Designing a minibinder against a Halanaerobium protein

The target was a dinitrogenase iron-molybdenum cofactor biosynthesis domain-containing protein from Halanaerobium.

Target sequence: MKLIIPAVGASNFETEIHENFGRANYFAVINCENNQIKFVNNTAANKSSGAGVGAAQLCADQNADAVAAYHFGPKAYEALKAAGIELLDLKEQKLIKEAFNDYQAGNLTEAEAGPGGHF

Starting minibinder, 91 residues: SMLDKLREIAKNLPEKGVAIMLKFLRGQYAQGFINWLKNVAEVEKLPEDIREKAREMVEYLEKNPGAFKELRGEMIRLAEEQYKKLKARNQ

The predicted pose of the binder on its target:
């Protein structure tokens, strides 16, 4: 079971969560069975277009079961859903560890894609 | 008992949390479930007595090789019972 969280750096569980999924510097890739964390560069972050779709493809390539982020762009949302990846909203979590712990307890809510923009 | 501790932990988790508990209980290896318990013990939103029960289960399972295999069936049954209760309330 793998959880992905967009990250501002590539250090450890104390790394801060990036505010934007598609433009994040790194993705933290967490193996929930052994608590191992690794970081991959988001090579899609610098694209003039398609960053969200590119980031979603990177997550699918890592065999992610879920992605937790503050915000998902509409194209990233659609791409992740099409890949069968669960999308989870973050709210007050600041560090990767906090998001990971809340994920493990089932405390994260599923992200919604709607034109209403409810946050 | 270990089963009582599991029941109390499951009662303090939302439906998704019990589903994740079941996923690790249905795994073949104790280490996945043990690691999940360690992470649950770090969830500050949970009552401290529940977090302590998770730590106690970790200690027991680590000290007693084979205990997971012996208890797994009943732990799954208890977690499935709680999951069914939560699903019924959400419908």
């Amino acid at each position: 079971m793998k959880l992905i969280i967009p990250a501002v750096g590539a250090s450890n569980f104390e790394t801060e969560i990036h505010e934007n999924f598609g433009r994040a510097n790194y993705f933290a890739v967490i193996n929930c069975e052994n608590n191992q964390i690794k970081f991959v560069n988001n090579t899609a972050a610098n694209k003039s277009s398609g960053a969200g779709v590119g980031a979603a493809q990177l997550c699918a390539d890592q065999n992610a079961d879920a992605v937790a982020a503050y915000h998902f762009g509409p194209k990233a949302y659609e791409a992740l859903k099409a890949a069968g990846i669960e999308l989870l909203d973050l709210k007050e979590q600041k560090l990767i560890k906090e998001a990971f712990n809340d994920y493990q307890a089932g405390n994260l809510t599923e992200a919604e894609a709607g034109p209403g923009g409810h946050f | 008992s270990m089963l009582d501790k599991l029941r109390e932990i499951a009662k303090n988790l939302p439906e998704k949390g019990v589903a994740i508990m079941l996923k690790f209980l249905r795994g073949q290896y104790a280490q996945g479930f043990i690691n999940w318990l360690k992470n649950v013990a770090e969830v500050e939103k949970l009552p401290e007595d529940i977090r302590e029960k998770a730590r106690e289960m970790v200690e027991y399972l680590e000290k007693n090789p084979g205990a997971f295999k012996e208890l797994r069936g009943e732990m799954i049954r208890l977690a499935e019972e709680q999951y069914k209760k939560l699903k019924a309330r959400n419908q």

All structures and outcomes here are computed predictions, and none was confirmed by experiment.

Trial 1 combined I20L, Y29D, W36F and V43S. With these in place, predicted binding was far weaker than for the starting design. Originally, the binder's Trp36 lay against target Gln104 and hydrogen-bonded to its backbone, while Val43 rested on target Asn101 and Ala105. Binder Ile20 only grazed the target, and Tyr29 made no consistent contact. The variant could not be placed reliably, and no single substitution can be blamed.

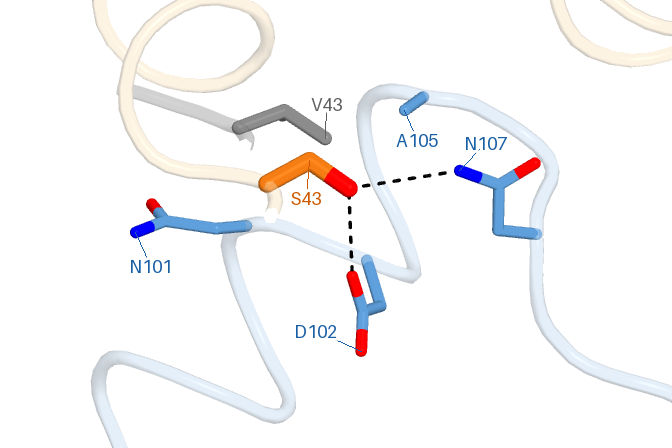
V43S, with the old side chain gray, the new one orange, and target Asn101, Asp102, Ala105 and Asn107 blue. The close-ups each come from a single predicted structure, whose polar contacts are dashed; only those that persist from model to model count as bonds in the text.

Trial 2 was N39E, and here's the deal: it was predicted to bind much worse. Asn39, on the binder's third helix, had hydrogen-bonded to target Asn35 and sat against Phe100 and Gln104. Glutamate gave no dependable complex, which suggests that this spot tolerates a negative charge poorly.

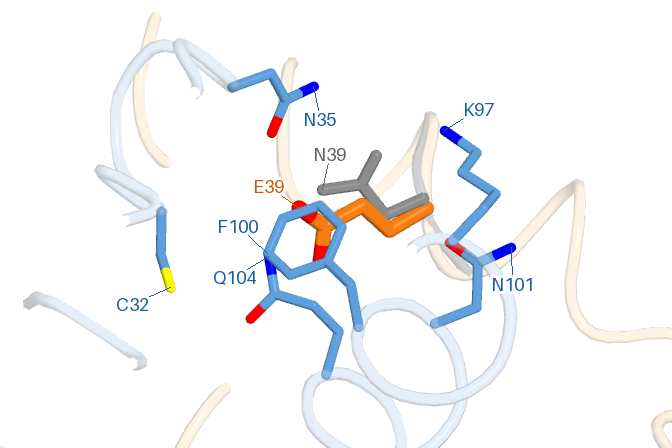
N39E laid onto the earlier pose, near target Asn35, Phe100, Asn101 and Gln104.

In trial 3, E42I impaired predicted binding severely. Binder Glu42, also on the third helix, had only brushed target Asn101, yet no convincing pose emerged with isoleucine. So slight a contact does not explain the loss.

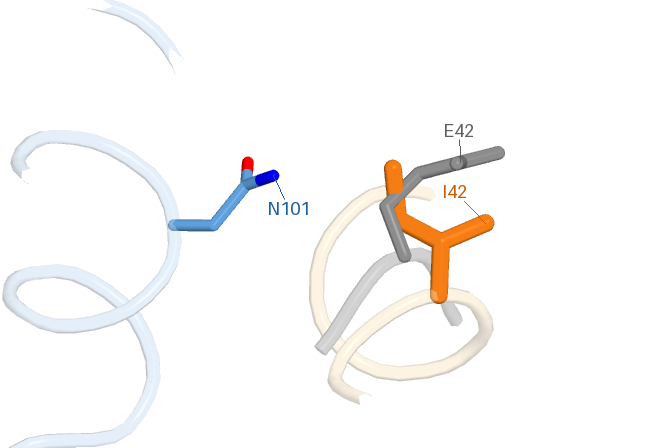
E42I beside target Asn101.

When I20N was applied in trial 4, predicted binding went up, and the variant became the current lead. Ile20, on the binder's second helix, had skimmed target Met1, Tyr103, Gln104 and Gly106. Asparagine hydrogen-bonded to the backbone of Tyr103 and Gln104. These lie near the end of a target helix, where carbonyls often lack partners, so an amide probably suited the site better than a hydrocarbon.

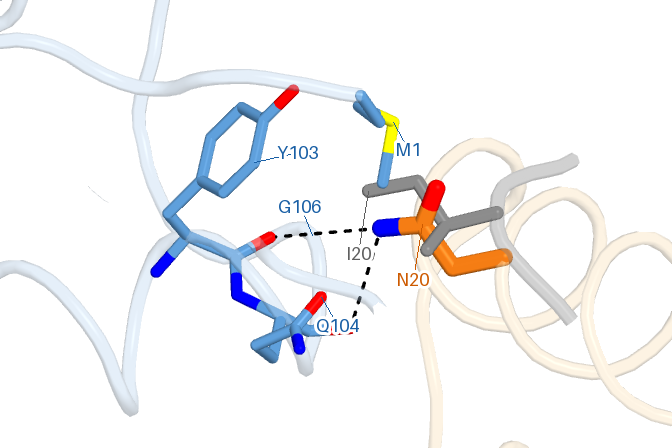
I20N with target Met1, Tyr103, Gln104 and Gly106.

Trial 5 brought in N20F, N35M, W36F and V43F. All told, modelled binding was far weaker than for the current lead. The binder gave up the groups through which Asn20, Asn35 and Trp36 bonded to the target backbone, and put a bulky ring where Val43 had met target Asn101 and Ala105. Lost hydrogen bonds and crowding are both plausible causes, but there was no trustworthy pose to inspect.

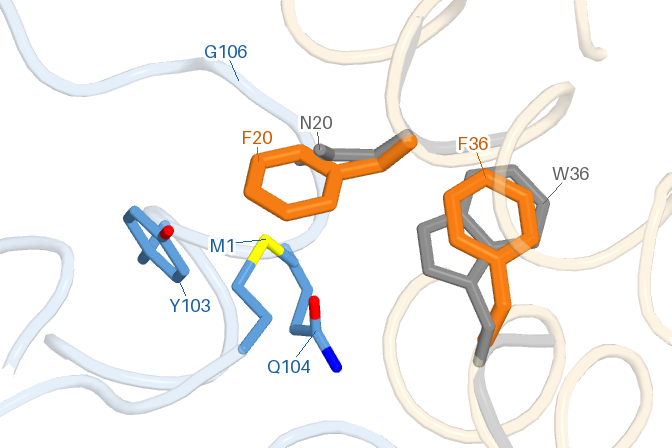
N20F and W36F laid onto the earlier pose, with target Met1, Tyr103, Gln104 and Gly106.

With L13D in trial 6, the binder was predicted to hold the target much less firmly. Leu13, in a binder loop, had leaned on target Ala105, and the variant found no clear docking position. A carboxylate is costly to strip of water and was probably a poor partner for alanine's methyl group.

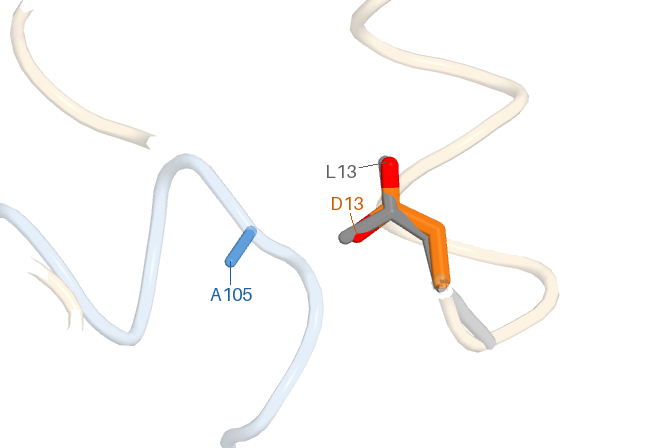
L13D laid onto the earlier pose, beside target Ala105.

With G32P in place in trial 7, computed binding was stronger, so it joined I20N in the current lead. Glycine and proline alike made only glancing contact with target Glu33, so the contacts do not account for the gain. Proline restricts the backbone and may have steadied this part of the binder's third helix.

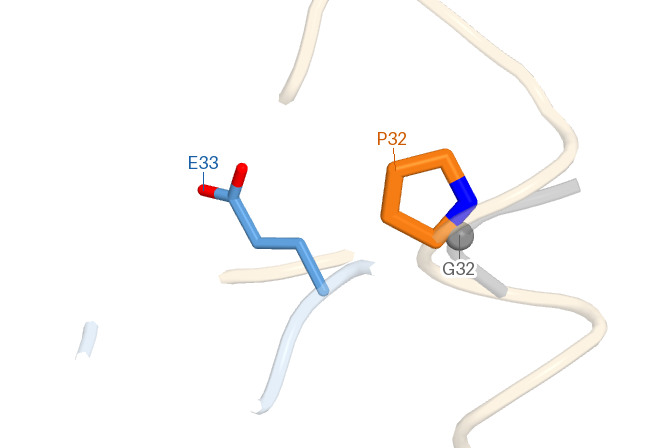
G32P beside target Glu33.

Trial 8 took W36F alone, and the upshot was far worse predicted binding. Phenylalanine still lay against target Gln104, but it lacks tryptophan's indole NH, and the hydrogen bond to the Gln104 backbone disappeared. An aromatic ring alone was apparently not enough.

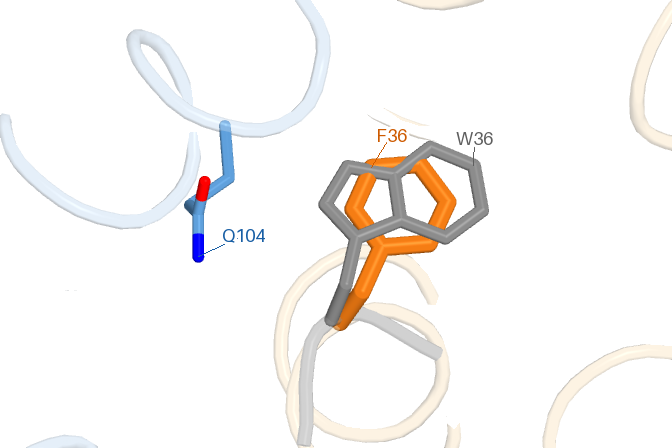
W36F beside target Gln104.

In trial 9, F24M, N39S, E42N and V43D together sharply impaired modelled binding. In the current lead, binder Phe24 covered target Cys32 and Glu33, and binder Asn39 met target Phe100 and Gln104. The binder's Glu42 now formed a salt bridge with target Lys97 and a hydrogen bond with target Asn101, which binder Val43 also touched. The variant had no credible pose, and the four effects cannot be separated.

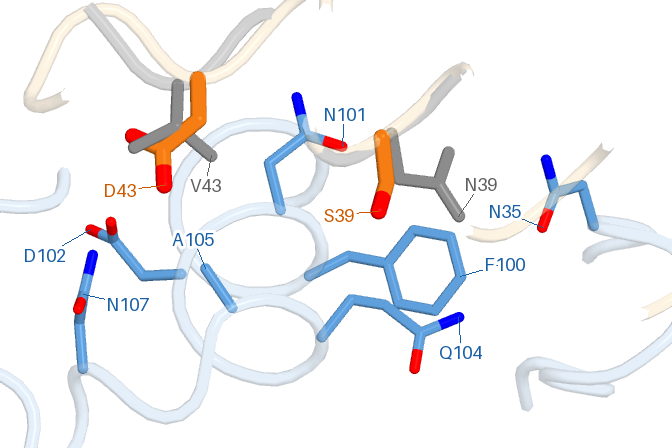
N39S and V43D laid onto the earlier pose, near target Phe100, Asn101, Asp102 and Gln104.

When F24K was applied in trial 10, predicted binding stayed about flat, and the current lead was kept. On the binder's second helix, lysine traded the ring's packing against target Cys32 and Glu33 for a hydrogen bond to the Cys32 backbone and a salt bridge with Glu33. Elsewhere, the backbone of binder Asn35 gained a hydrogen bond to target Asn35, while binder Lys23 came away from target Met1. The gains and losses may have cancelled.

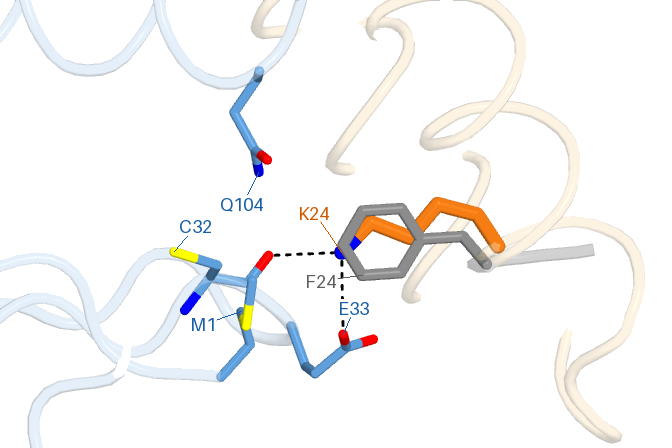
F24K with target Met1, Cys32, Glu33 and Gln104.

Overall, the N39A variant of trial 11 was expected to bind much like the current lead, and it was not carried forward. Alanine still nestled against target Phe100 and Gln104 but lost the hydrogen bond to Gln104. The backbone of binder Asn35 again picked up a bond to target Asn35. The amide at binder position 39 therefore looked dispensable.

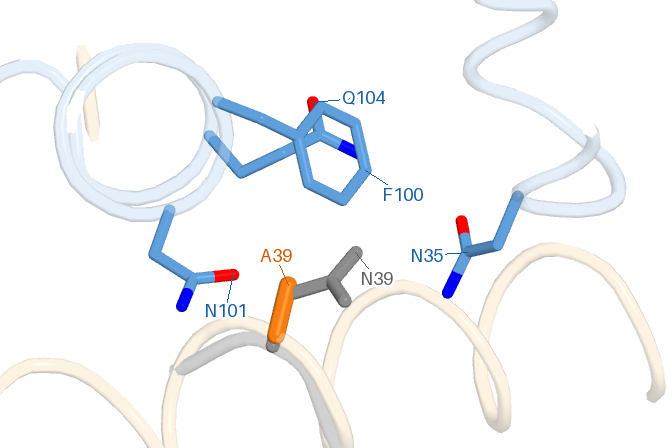
N39A with target Asn35, Phe100, Asn101 and Gln104.

With N35D in trial 12, the binder's predicted hold was far looser. Its Asn35, on the third helix, had hydrogen-bonded to the backbone of target Glu33, whereas aspartate merely grazed target Asn34 and Asn35. Binder Lys23 also lost contact with target Met1. Aspartate has nearly the same shape as asparagine, so the likely causes were the missing hydrogen bond donor and a negative charge near Glu33.

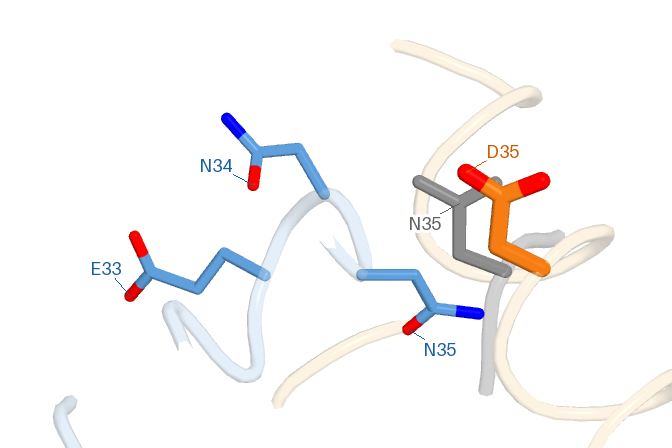
The binder's N35D with target Glu33, Asn34 and Asn35.

With N20T in place in trial 13, computed binding was much weaker than for the current lead. The bonds to the backbone of target Tyr103 and Gln104 gave way to faint contact with Met1 and Gln104. Binder Val43 regained contact with target Ala105, but that did not compensate. Threonine is polar too, but its hydroxyl probably could not reach as far as the amide.

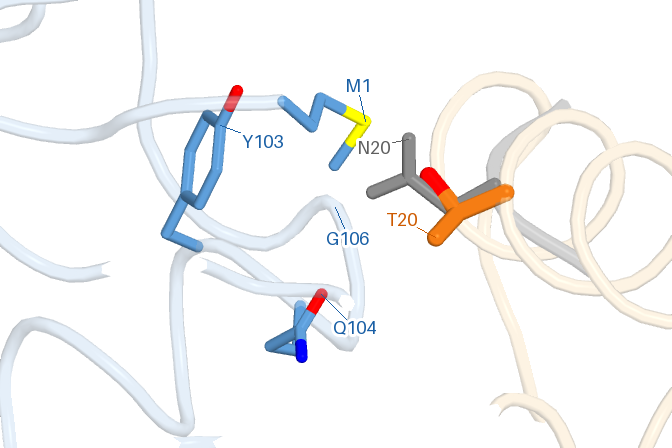
N20T with target Met1, Tyr103, Gln104 and Gly106.

Trial 14 was N39D, and the story here was far worse predicted binding. Binder Asn39 had rested on target Phe100 and Gln104 and hydrogen-bonded to the latter, while the variant could not be docked with confidence. Since alanine was tolerated and both acidic residues were not, negative charge is a likelier cause than the loss of the amide.

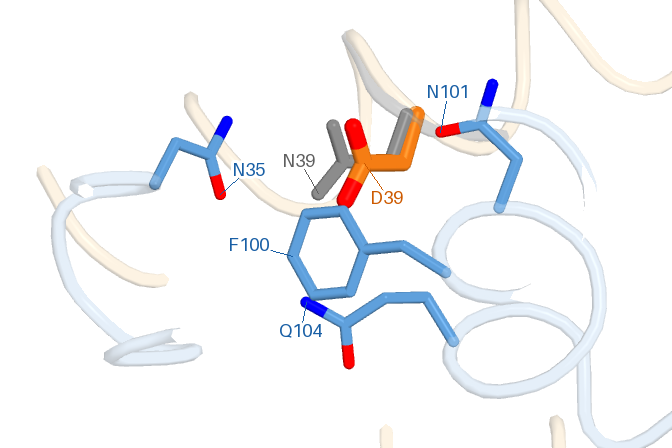
N39D laid onto the earlier pose, with target Asn35, Phe100, Asn101 and Gln104.

In trial 15, G27I, Y29E, W36S and N39S greatly impaired predicted binding. In a binder loop, Ile27 made a new contact with target Glu33, while position 29 stayed uninvolved. Binder Ser39 hydrogen-bonded to target Asn101 and touched Gln104 but no longer Phe100, and binder Phe24 also reached Gln104. The binder's Ser36, however, hardly met Gln104. Losing tryptophan's packing and backbone bond is a reasonable suspect given trial 8, though this trial did not isolate it.

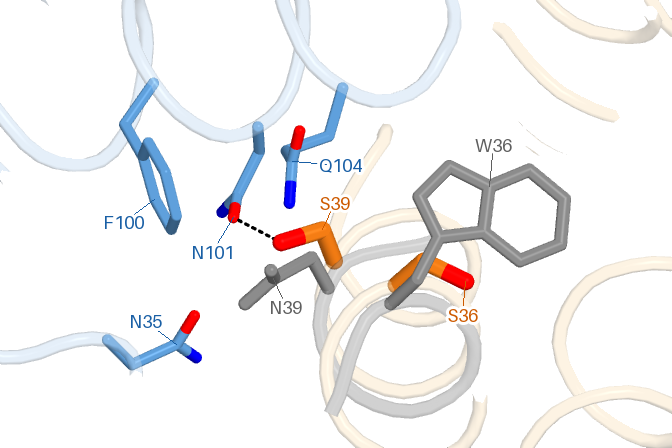
N39S and W36S with target Asn35, Phe100, Asn101 and Gln104.

When K11E, K16R, F24K and K69A were applied in trial 16, predicted binding went up, and all four entered the current lead. Arg16, on the binder's second helix, kept lysine's salt bridge with target Glu86 and its contact with Gly106. Binder Lys24 replaced the ring's packing with a bond to the backbone of target Cys32, and binder Lys23 left target Met1. Positions 11 and 69, on the binder's first and fifth helices, had no lasting target contact before or after. F24K alone had been neutral, so the others presumably contributed, but the contacts do not show how.

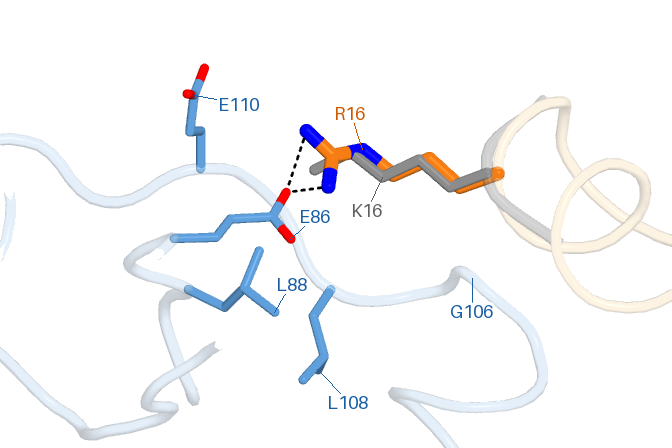
K16R with target Glu86, Leu88, Gly106, Leu108 and Glu110.

That design was the best overall, carrying K11E, K16R, I20N, F24K, G32P and K69A. Its interface was confidently modelled, and it was predicted to bind far better than the start.

Final sequence: SMLDKLREIAENLPERGVANMLKKLRGQYAQPFINWLKNVAEVEKLPEDIREKAREMVEYLEKNPGAFAELRGEMIRLAEEQYKKLKARNQ

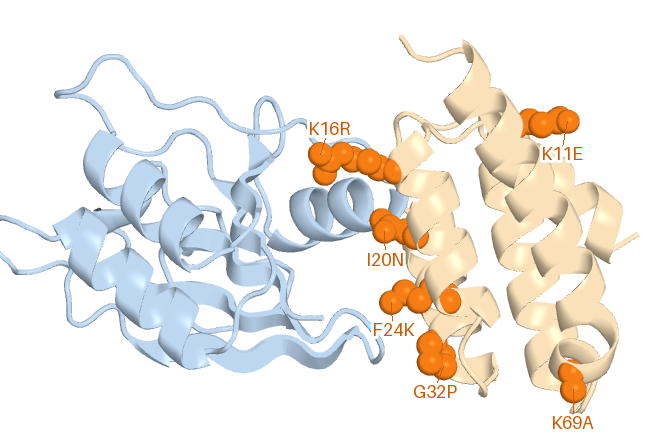
The final complex, with the target pale blue, the binder pale orange and side chains that differ from the start as orange spheres.

Against this target, the predictions favor hydrogen bonds to exposed backbone. On the binder, that means asparagine at 20 for target Tyr103 and Gln104, tryptophan at 36 for target Gln104, and asparagine at 35 for target Glu33. They also favor proline at binder position 32. Around this core, the best design kept basic residues at 16 and 45 opposite target Glu86 and Glu92, and valine at 43 against target Asn101. Binder position 24 accepted phenylalanine or lysine, and 39 accepted asparagine or alanine.

The predictions argue against acidic residues at binder positions 13, 35 and 39, and against isoleucine in place of Glu42. They also warn against modest-looking substitutions that remove a bond to the target backbone, such as W36F and N20T.